Client: What is the target, and where does the binder sit?

Consultant: It is a protein with a ribosomal eL8/eL30/eS12/Gadd45 domain, from unclassified Candidatus Bathyarchaeota. The site combines a strand, the start of the following helix and a nearby loop. All structures and outcomes here are computed, and none is measured.

Client: The target sequence is: MDVEKVIKSADTSGRMFLGSKKAMDAAKSGRAVVLILSSNCPPKTVNSVQRHAHLSNIPVCIYPSTSADLGMICGKPFSVSAVTIRSLSDQGLLQALERERDLAPEERK

The starting 75-residue minibinder is: SDEEEEGKIQFDEEDMRYVMMVLNGELDVDVFAPYYAVVLAKKKGLPVTPAIKKKYFRITKRKVERMMAAKAAAQ

Computed backbone of the complex, before any changes:
């Protein structure tokens, strides 16, 4: 999945923050290129992050599996419901995530 | 007591990396602490029950938050 590639690319340089508090802070401040939320992220958190990210022009991508799986993709032994990507050098990966966000949910595969 | 148990916490190299992420603002303590509560319970040979998880979540969070405060005070 393009999400997995983005996370792997961002992981090694401190360009990635983990946790819903970090994601909310980024959504409010505009300091992110993309926010990634797990499918089981609490709905109130999803709604709040999406509202603030929209105002800050930050795309939000819903990862189609659980916070446990998202944590595993991040190489961590804990569940992660929200990932903040601060920067990406690979413009193609960023564009792929933005395309996936803009499609209707049934087309996101 | 919680303070005595808190003082006995010794993070191994891997878990210290996660603690450093919290101290650097890269990871929420509320993501790390539930994970470590289970780790600590298992190291102590305790059953991982809701009560034990709650106890060691509280102790872990307090330990890390004190480290966060100490870092902030050093600046």
């Amino acid at each position: 999945m393009d999400v997995e590639k983005v996370i792997k690319s961002a992981d090694t340089s401190g360009r990635m923050f983990l946790g819903s508090k970090k994601a909310m802070d980024a959504a409010k401040s505009g300091r992110a290129v993309v926010l990634i939320l797990s499918s089981n992220c609490p709905p109130k958190t999803v709604n709040s992050v999406q509202r603030h990210a929209h105002l800050s022009n930050i795309p939000v991508c819903i990862y189609p599996s659980t916070s446990a799986d998202l944590g595993m993709i991040c190489g961590k032994p804990f569940s992660v419901s929200a990932v903040t990507i601060r920067s990406l050098s690979d413009q193609g990966l960023l564009q792929a995530l933005e395309r996936e966000r803009d499609l209707a949910p049934e087309e996101r595969k | 007591s919680d303070e005595e148990e808190e003082g006995k916490i010794q993070f191994d190299e891997e878990d210290m990396r996660y603690v450093m992420m919290v101290l650097n603002g890269e990871l929420d303590v509320d993501v790390f602490a539930p994970y470590y509560a289970v780790v600590l319970a298992k190291k102590k040979g305790l059953p991982v029950t809701p009560a034990i998880k709650k106890k060691y979540f509280r102790i872990t969070k307090r330990k890390v938050e004190r480290m966060m405060a100490a870092k902030a005070a050093a600046q």

What holds them together?

Consultant: Binder loop residues 26 to 28 run along target Phe17 to Lys22. Binder helices cover the target's Lys76, Pro77 and Phe78.

Client: What does p.Tyr18Phe do to the binder?

Consultant: Predicted binding is about the same, so the starting design remains the current lead. Tyr18, in helix 2, rests against target Lys76, Pro77 and Phe78. Phenylalanine keeps the latter two, suggesting that the hydroxyl and the Lys76 contact matter little.

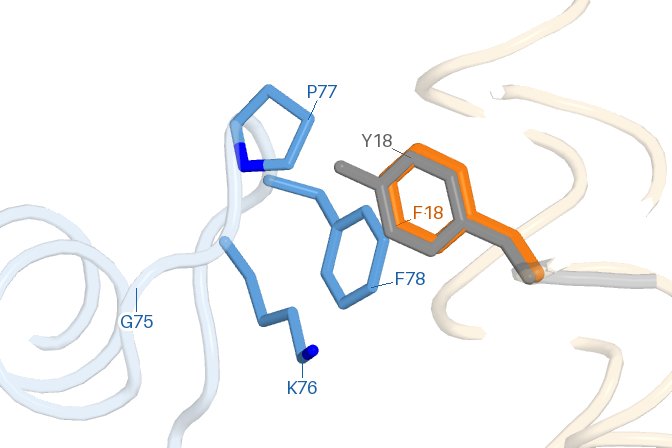
Binder p.Tyr18Phe beside target Lys76, Pro77 and Phe78, with the old side chain gray, the new one orange and target residues blue. Each close-up shows one of several predicted models, with close polar atoms joined by dashes; some don't hold up in repeat predictions, and the text doesn't count them.

Client: And p.Tyr18His/p.Glu26Met/p.Leu27Met/p.Tyr35Arg?

Consultant: This design is predicted to bind much more weakly, with no reliable placement on the target. Binder Glu26 and Leu27 normally lie along the target strand, while both tyrosines cover target Pro77 and Phe78. More polar replacements may suit that greasy patch poorly, but no edit can be singled out.

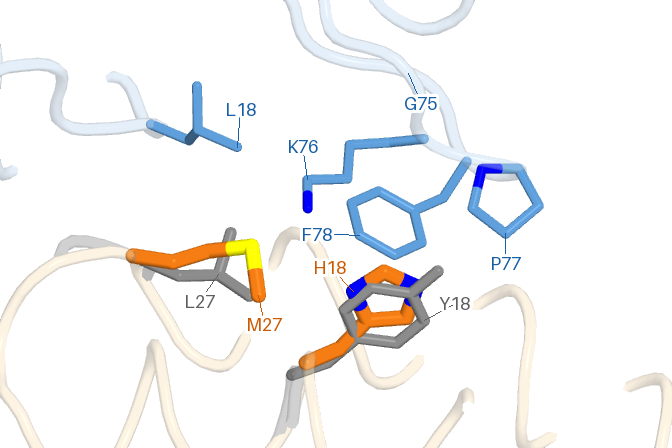
Binder p.Tyr18His and p.Leu27Met near target Leu18, Pro77 and Phe78.

Client: What about p.Asp30Leu?

Consultant: Much weaker binding is predicted, and the binder's position becomes uncertain. Asp30, in helix 3, forms a salt bridge with target Lys21. Leucine cannot pair with that charge, which may explain the loss.

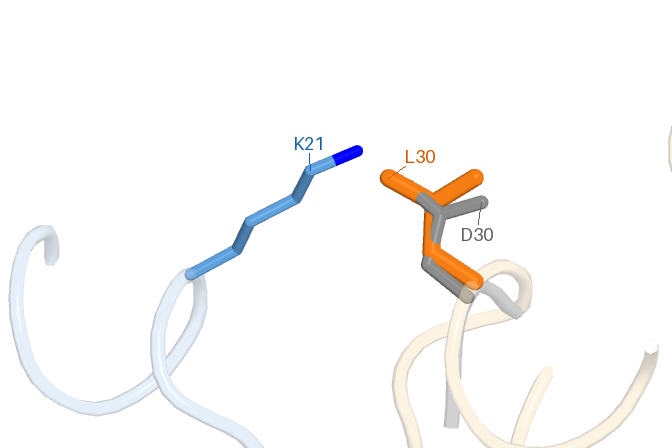
Binder p.Asp30Leu near target Lys21, overlaid on the earlier pose.

Client: How does p.Asp28Val fare?

Consultant: It is predicted to bind far more weakly, without a dependable pose. Binder Asp28 makes a backbone hydrogen bond with target Leu18, touches Gly19 and Lys21, and hydrogen-bonds to the backbone of Ser20, Lys21 and Lys22. Aspartate is well suited to capping the exposed amides at a helix's start, which valine cannot do.

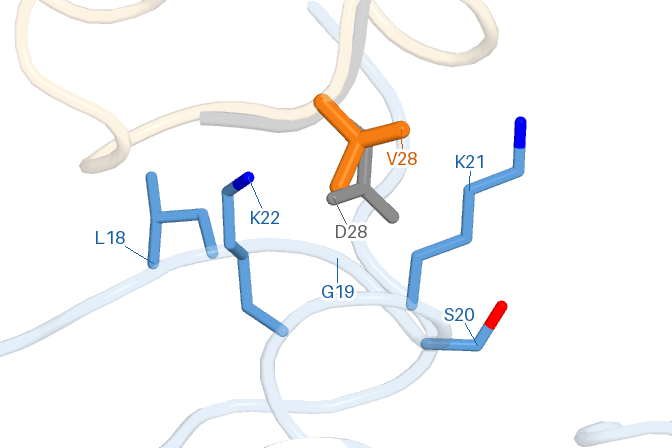
Binder p.Asp28Val near target Leu18 to Lys22, overlaid on the earlier pose.

Client: Take p.Tyr18Phe/p.Gly25Ile/p.Glu26Arg/p.Val31Ala.

Consultant: The prediction is much weaker binding, with no settled arrangement. Phe18 is tolerated alone, so suspicion falls on the others. Isoleucine adds bulk where binder Gly25 grazes target Phe17 and Lys22, arginine reverses the charge beside Phe17, and alanine shortens a helix 3 side chain touching target Phe78.

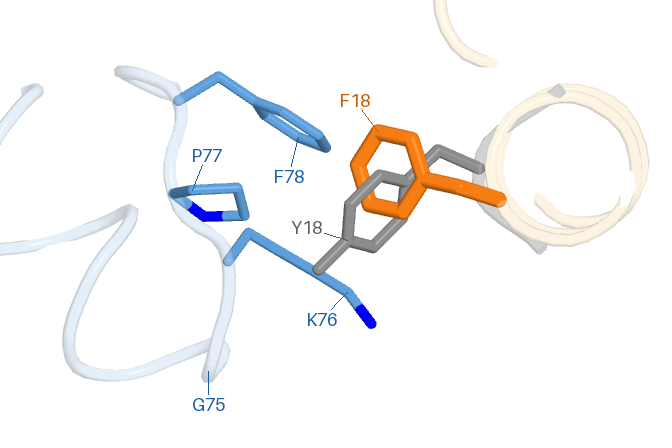
Binder p.Tyr18Phe near target Lys76, Pro77 and Phe78, overlaid on the earlier pose.

Client: What happens with p.Leu27Asn?

Consultant: The design is predicted to bind far more weakly and cannot be placed reliably. Binder Leu27 nestles against target Leu18 and Phe78, hydrophobic neighbours that probably offer little to a polar amide.

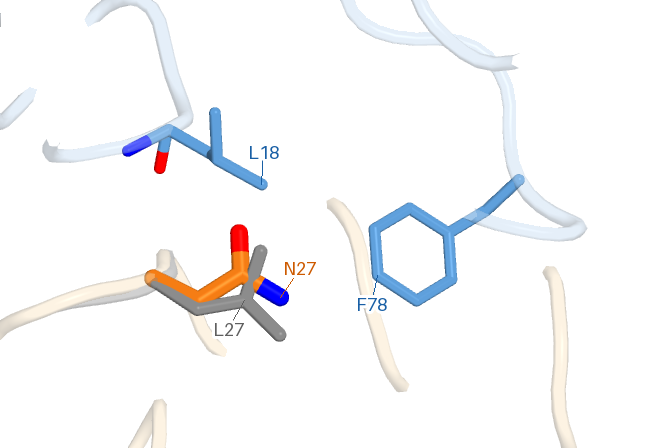
Binder p.Leu27Asn near target Leu18 and Phe78, overlaid on the earlier pose.

Client: And p.Arg66Lys?

Consultant: This one is predicted to bind more tightly and becomes the current lead. Neither side chain at this helix 4 position makes lasting contact with the target, so the contacts leave the gain unexplained.

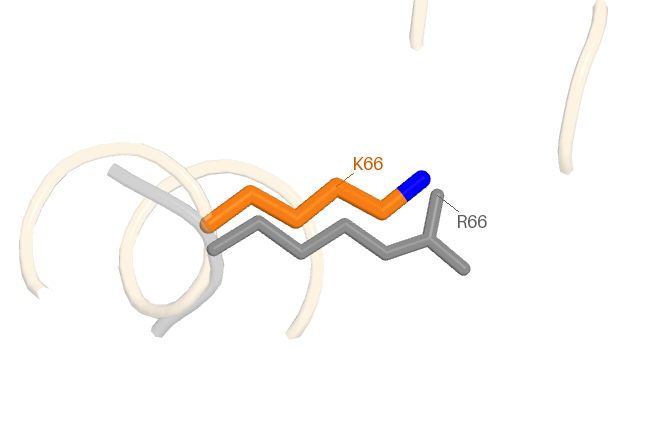
Binder p.Arg66Lys, with no target residue close enough to draw.

Client: What does p.Leu27Lys do on that background?

Consultant: Predicted binding is much weaker, and no clear pose emerges. The edit would put a charge where leucine meets target Leu18 and Phe78, probably at a high cost in lost hydration.

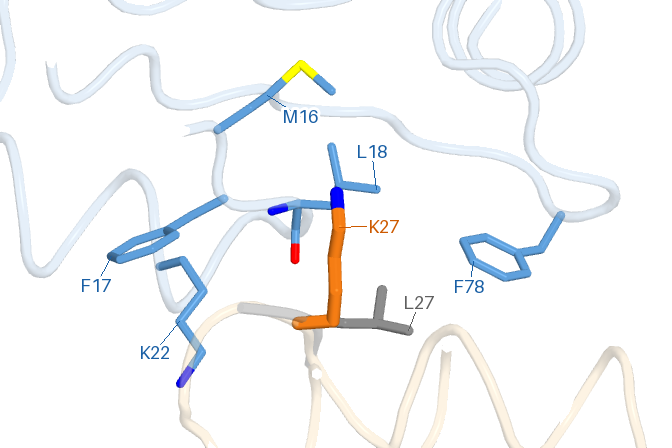
Binder p.Leu27Lys near target Leu18, Lys22 and Phe78, overlaid on the earlier pose.

Client: How about p.Leu27Val?

Consultant: It is predicted to bind more tightly, so Val27 joins Lys66 in the current lead. Valine touches the same target residues, Leu18 and Phe78. It stays hydrophobic, and its branched shape may favor an extended backbone beside the target strand, though the contacts alone don't explain the gain.

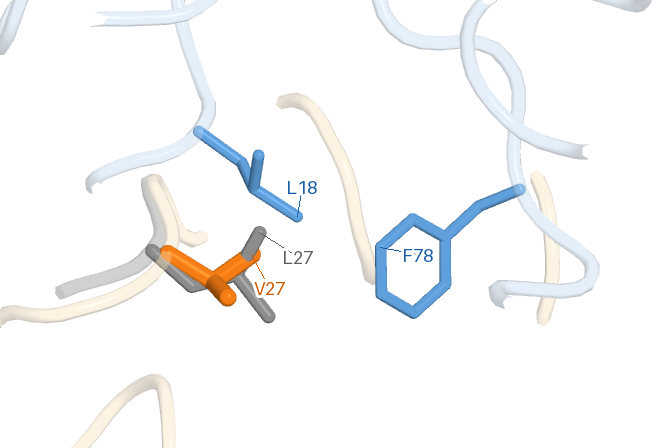
Binder p.Leu27Val beside target Leu18 and Phe78.

Client: What about p.Tyr18Asp/p.Glu26Leu/p.Val27Ala/p.Val31Tyr?

Consultant: Far weaker binding is predicted, with the pose unresolved. Binder residues 18, 27 and 31 all contact target Phe78, and they become charged, smaller and bulkier respectively, while residue 26 loses its charge beside target Phe17. Disrupted packing is plausible, but the effects cannot be separated.

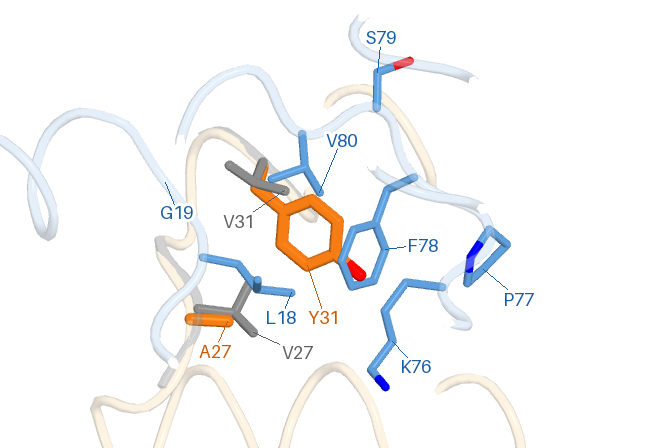
Binder p.Val31Tyr and p.Val27Ala near target Leu18, Phe78 and Val80, overlaid on the earlier pose.

Client: And p.Gly25Ala?

Consultant: Predicted binding is essentially unchanged, and the current lead keeps glycine. In that lead, the Gly25 backbone hydrogen-bonds to target Lys22, whereas alanine only brushes target Phe17 and Lys22. That bond appears dispensable.

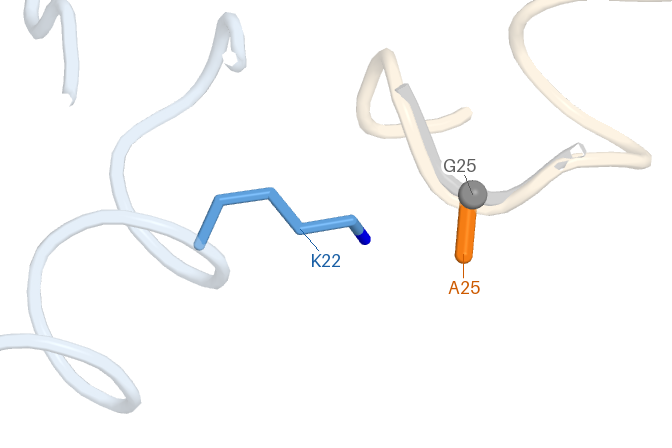
Binder p.Gly25Ala beside target Lys22.

Client: How does p.Asp15Asn/p.Glu26Tyr/p.Phe32Tyr/p.Pro34Gly do?

Consultant: This design is predicted to bind more tightly, and all four edits enter the current lead. Binder Tyr26 keeps the backbone hydrogen bond with target Leu18 and the contact with Phe17, now offering an aromatic ring. In helix 3, Tyr32 packs against target Phe78, which Phe32 only skims. Positions 15 and 34 have no stable target contact before or after, and binder Tyr18 loses touch with target Lys76. Better aromatic packing may help, but no single edit can take the credit.

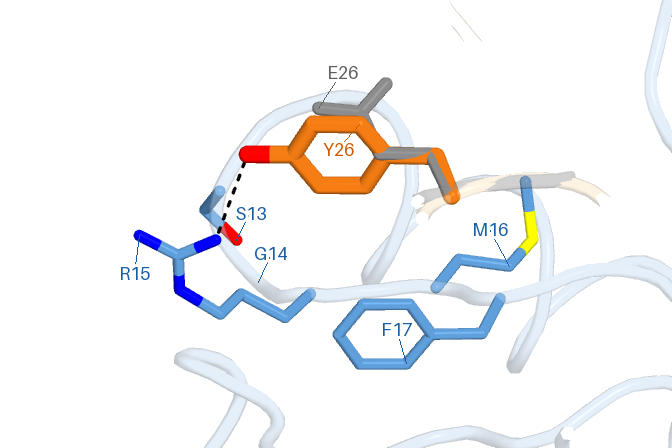
Binder p.Glu26Tyr beside target Arg15, Met16 and Phe17.

Client: Consider p.Tyr18Met/p.Gly25Trp/p.Val27Glu/p.Val31Met.

Consultant: It is predicted to bind much more weakly, with no trustworthy placement. Glutamate brings charge toward target Leu18 and Phe78, the methionines replace a ring and a compact valine touching Phe78, and tryptophan adds bulk near target Phe17 and Lys22. Any of these could contribute.

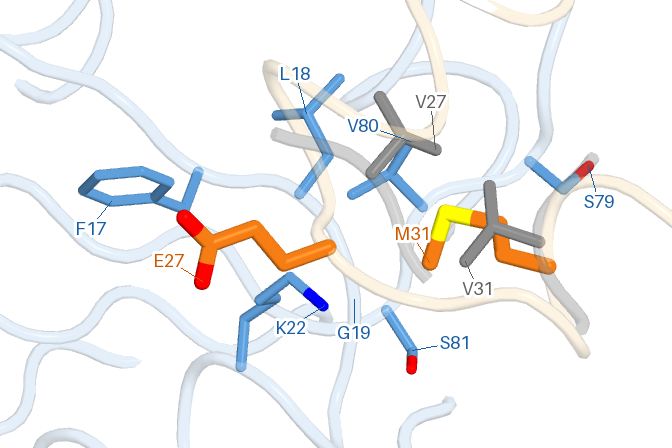
Binder p.Val31Met and p.Val27Glu near target Phe17, Leu18 and Val80, overlaid on the earlier pose.

Client: What does p.Tyr26Val do?

Consultant: Predicted binding becomes far weaker, leaving the pose in doubt. Binder Tyr26 lies against target Phe17 and pairs its backbone with Leu18. Glutamate also manages both, so a ring is not essential; valine may be too short, or branch too near the backbone.

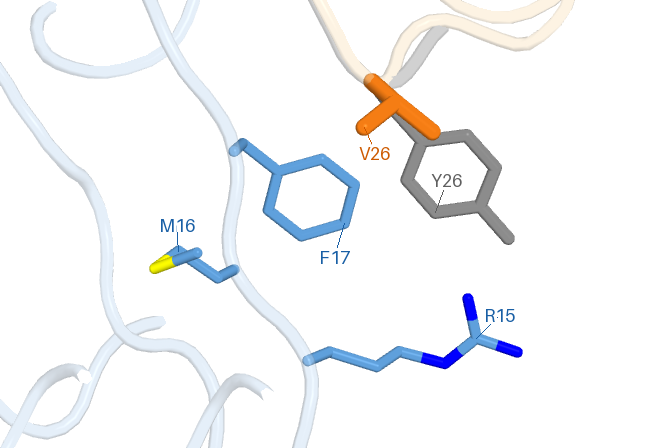
Binder p.Tyr26Val near target Arg15, Met16 and Phe17, overlaid on the earlier pose.

Client: And p.Tyr18Lys?

Consultant: The design is predicted to bind much more weakly and has no well-defined pose. Lysine removes the ring covering target Pro77 and Phe78 and brings a positive charge near Lys76. Since phenylalanine is tolerated, the ring seems to be what counts.

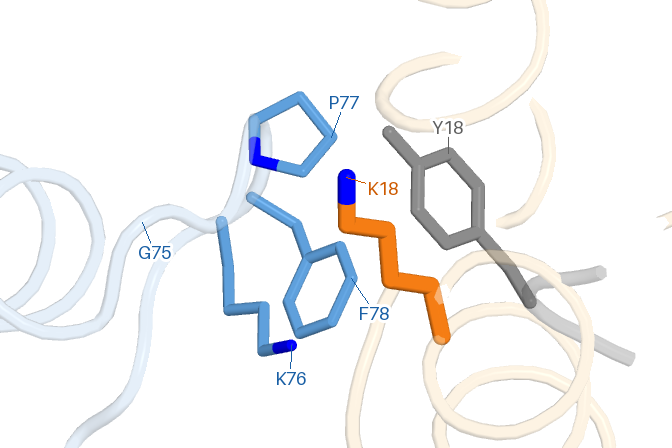
Binder p.Tyr18Lys near target Lys76, Pro77 and Phe78.

Client: What about p.Val31His?

Consultant: Much weaker binding is the prediction, with the binder's placement unclear. Val31 sits against target Phe78, where a larger, more polar ring probably fits poorly.

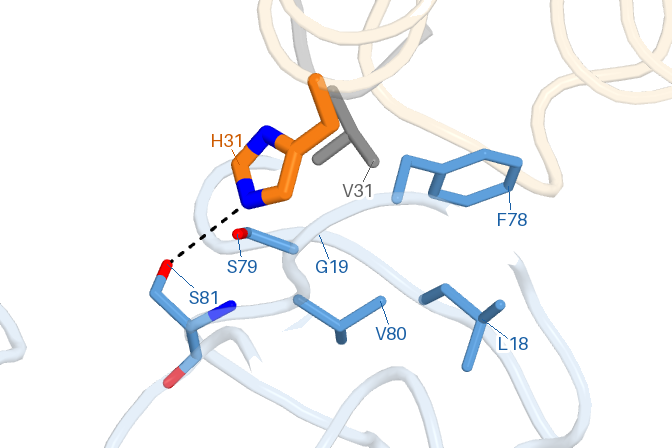
Binder p.Val31His near target Leu18, Phe78 and Val80.

Client: How does p.Asp28Glu fare?

Consultant: It is predicted to bind far more weakly, again without a reliable pose. In the current lead, binder Asp28 hydrogen-bonds to the backbone of target Ser20 to Lys22 and also forms a salt bridge with Lys22. Glutamate keeps the charge, but its extra methylene probably misplaces the carboxylate.

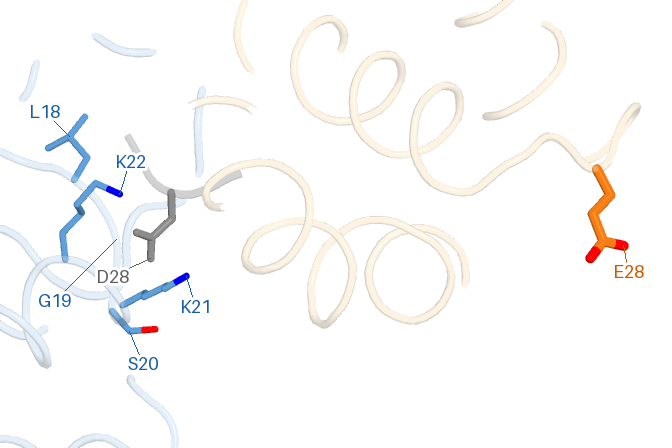
Binder p.Asp28Glu near target Leu18 to Lys22, overlaid on the earlier pose.

Client: Which design is best overall?

Consultant: The one carrying p.Asp15Asn/p.Glu26Tyr/p.Leu27Val/p.Phe32Tyr/p.Pro34Gly/p.Arg66Lys. It is predicted to bind far more tightly than the starting design, with a confidently modelled interface.

Its sequence is: SDEEEEGKIQFDEENMRYVMMVLNGYVDVDVYAGYYAVVLAKKKGLPVTPAIKKKYFRITKRKVEKMMAAKAAAQ

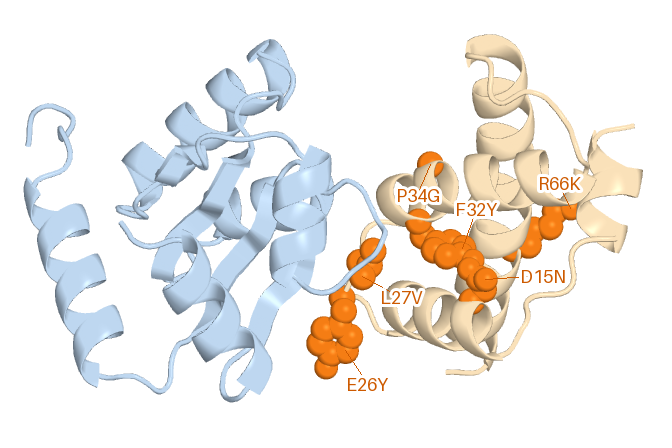
The whole final complex, with the target pale blue, the binder pale orange and side chains that differ from the start as orange spheres.

Client: So what does this target want from a binder?

Consultant: The predictions favor a binder loop that pairs its backbone with target Leu18. That loop needs a long side chain such as tyrosine at 26 against Phe17, a hydrophobic one at 27, preferably valine, and aspartate at 28 to cap the target helix. Around target Pro77 and Phe78, they favor an aromatic ring at binder position 18 and compact Val31. Binder Tyr32 and Tyr35 complete that patch and Met21 meets target Lys76, though none of those three is tested alone.

The predictions argue against polar or charged residues at 27, lysine at 18, valine at 26, histidine at 31, and valine or even glutamate at 28. They also favor keeping Asp30 over leucine, although its salt bridge with target Lys21 is not among the final design's contacts.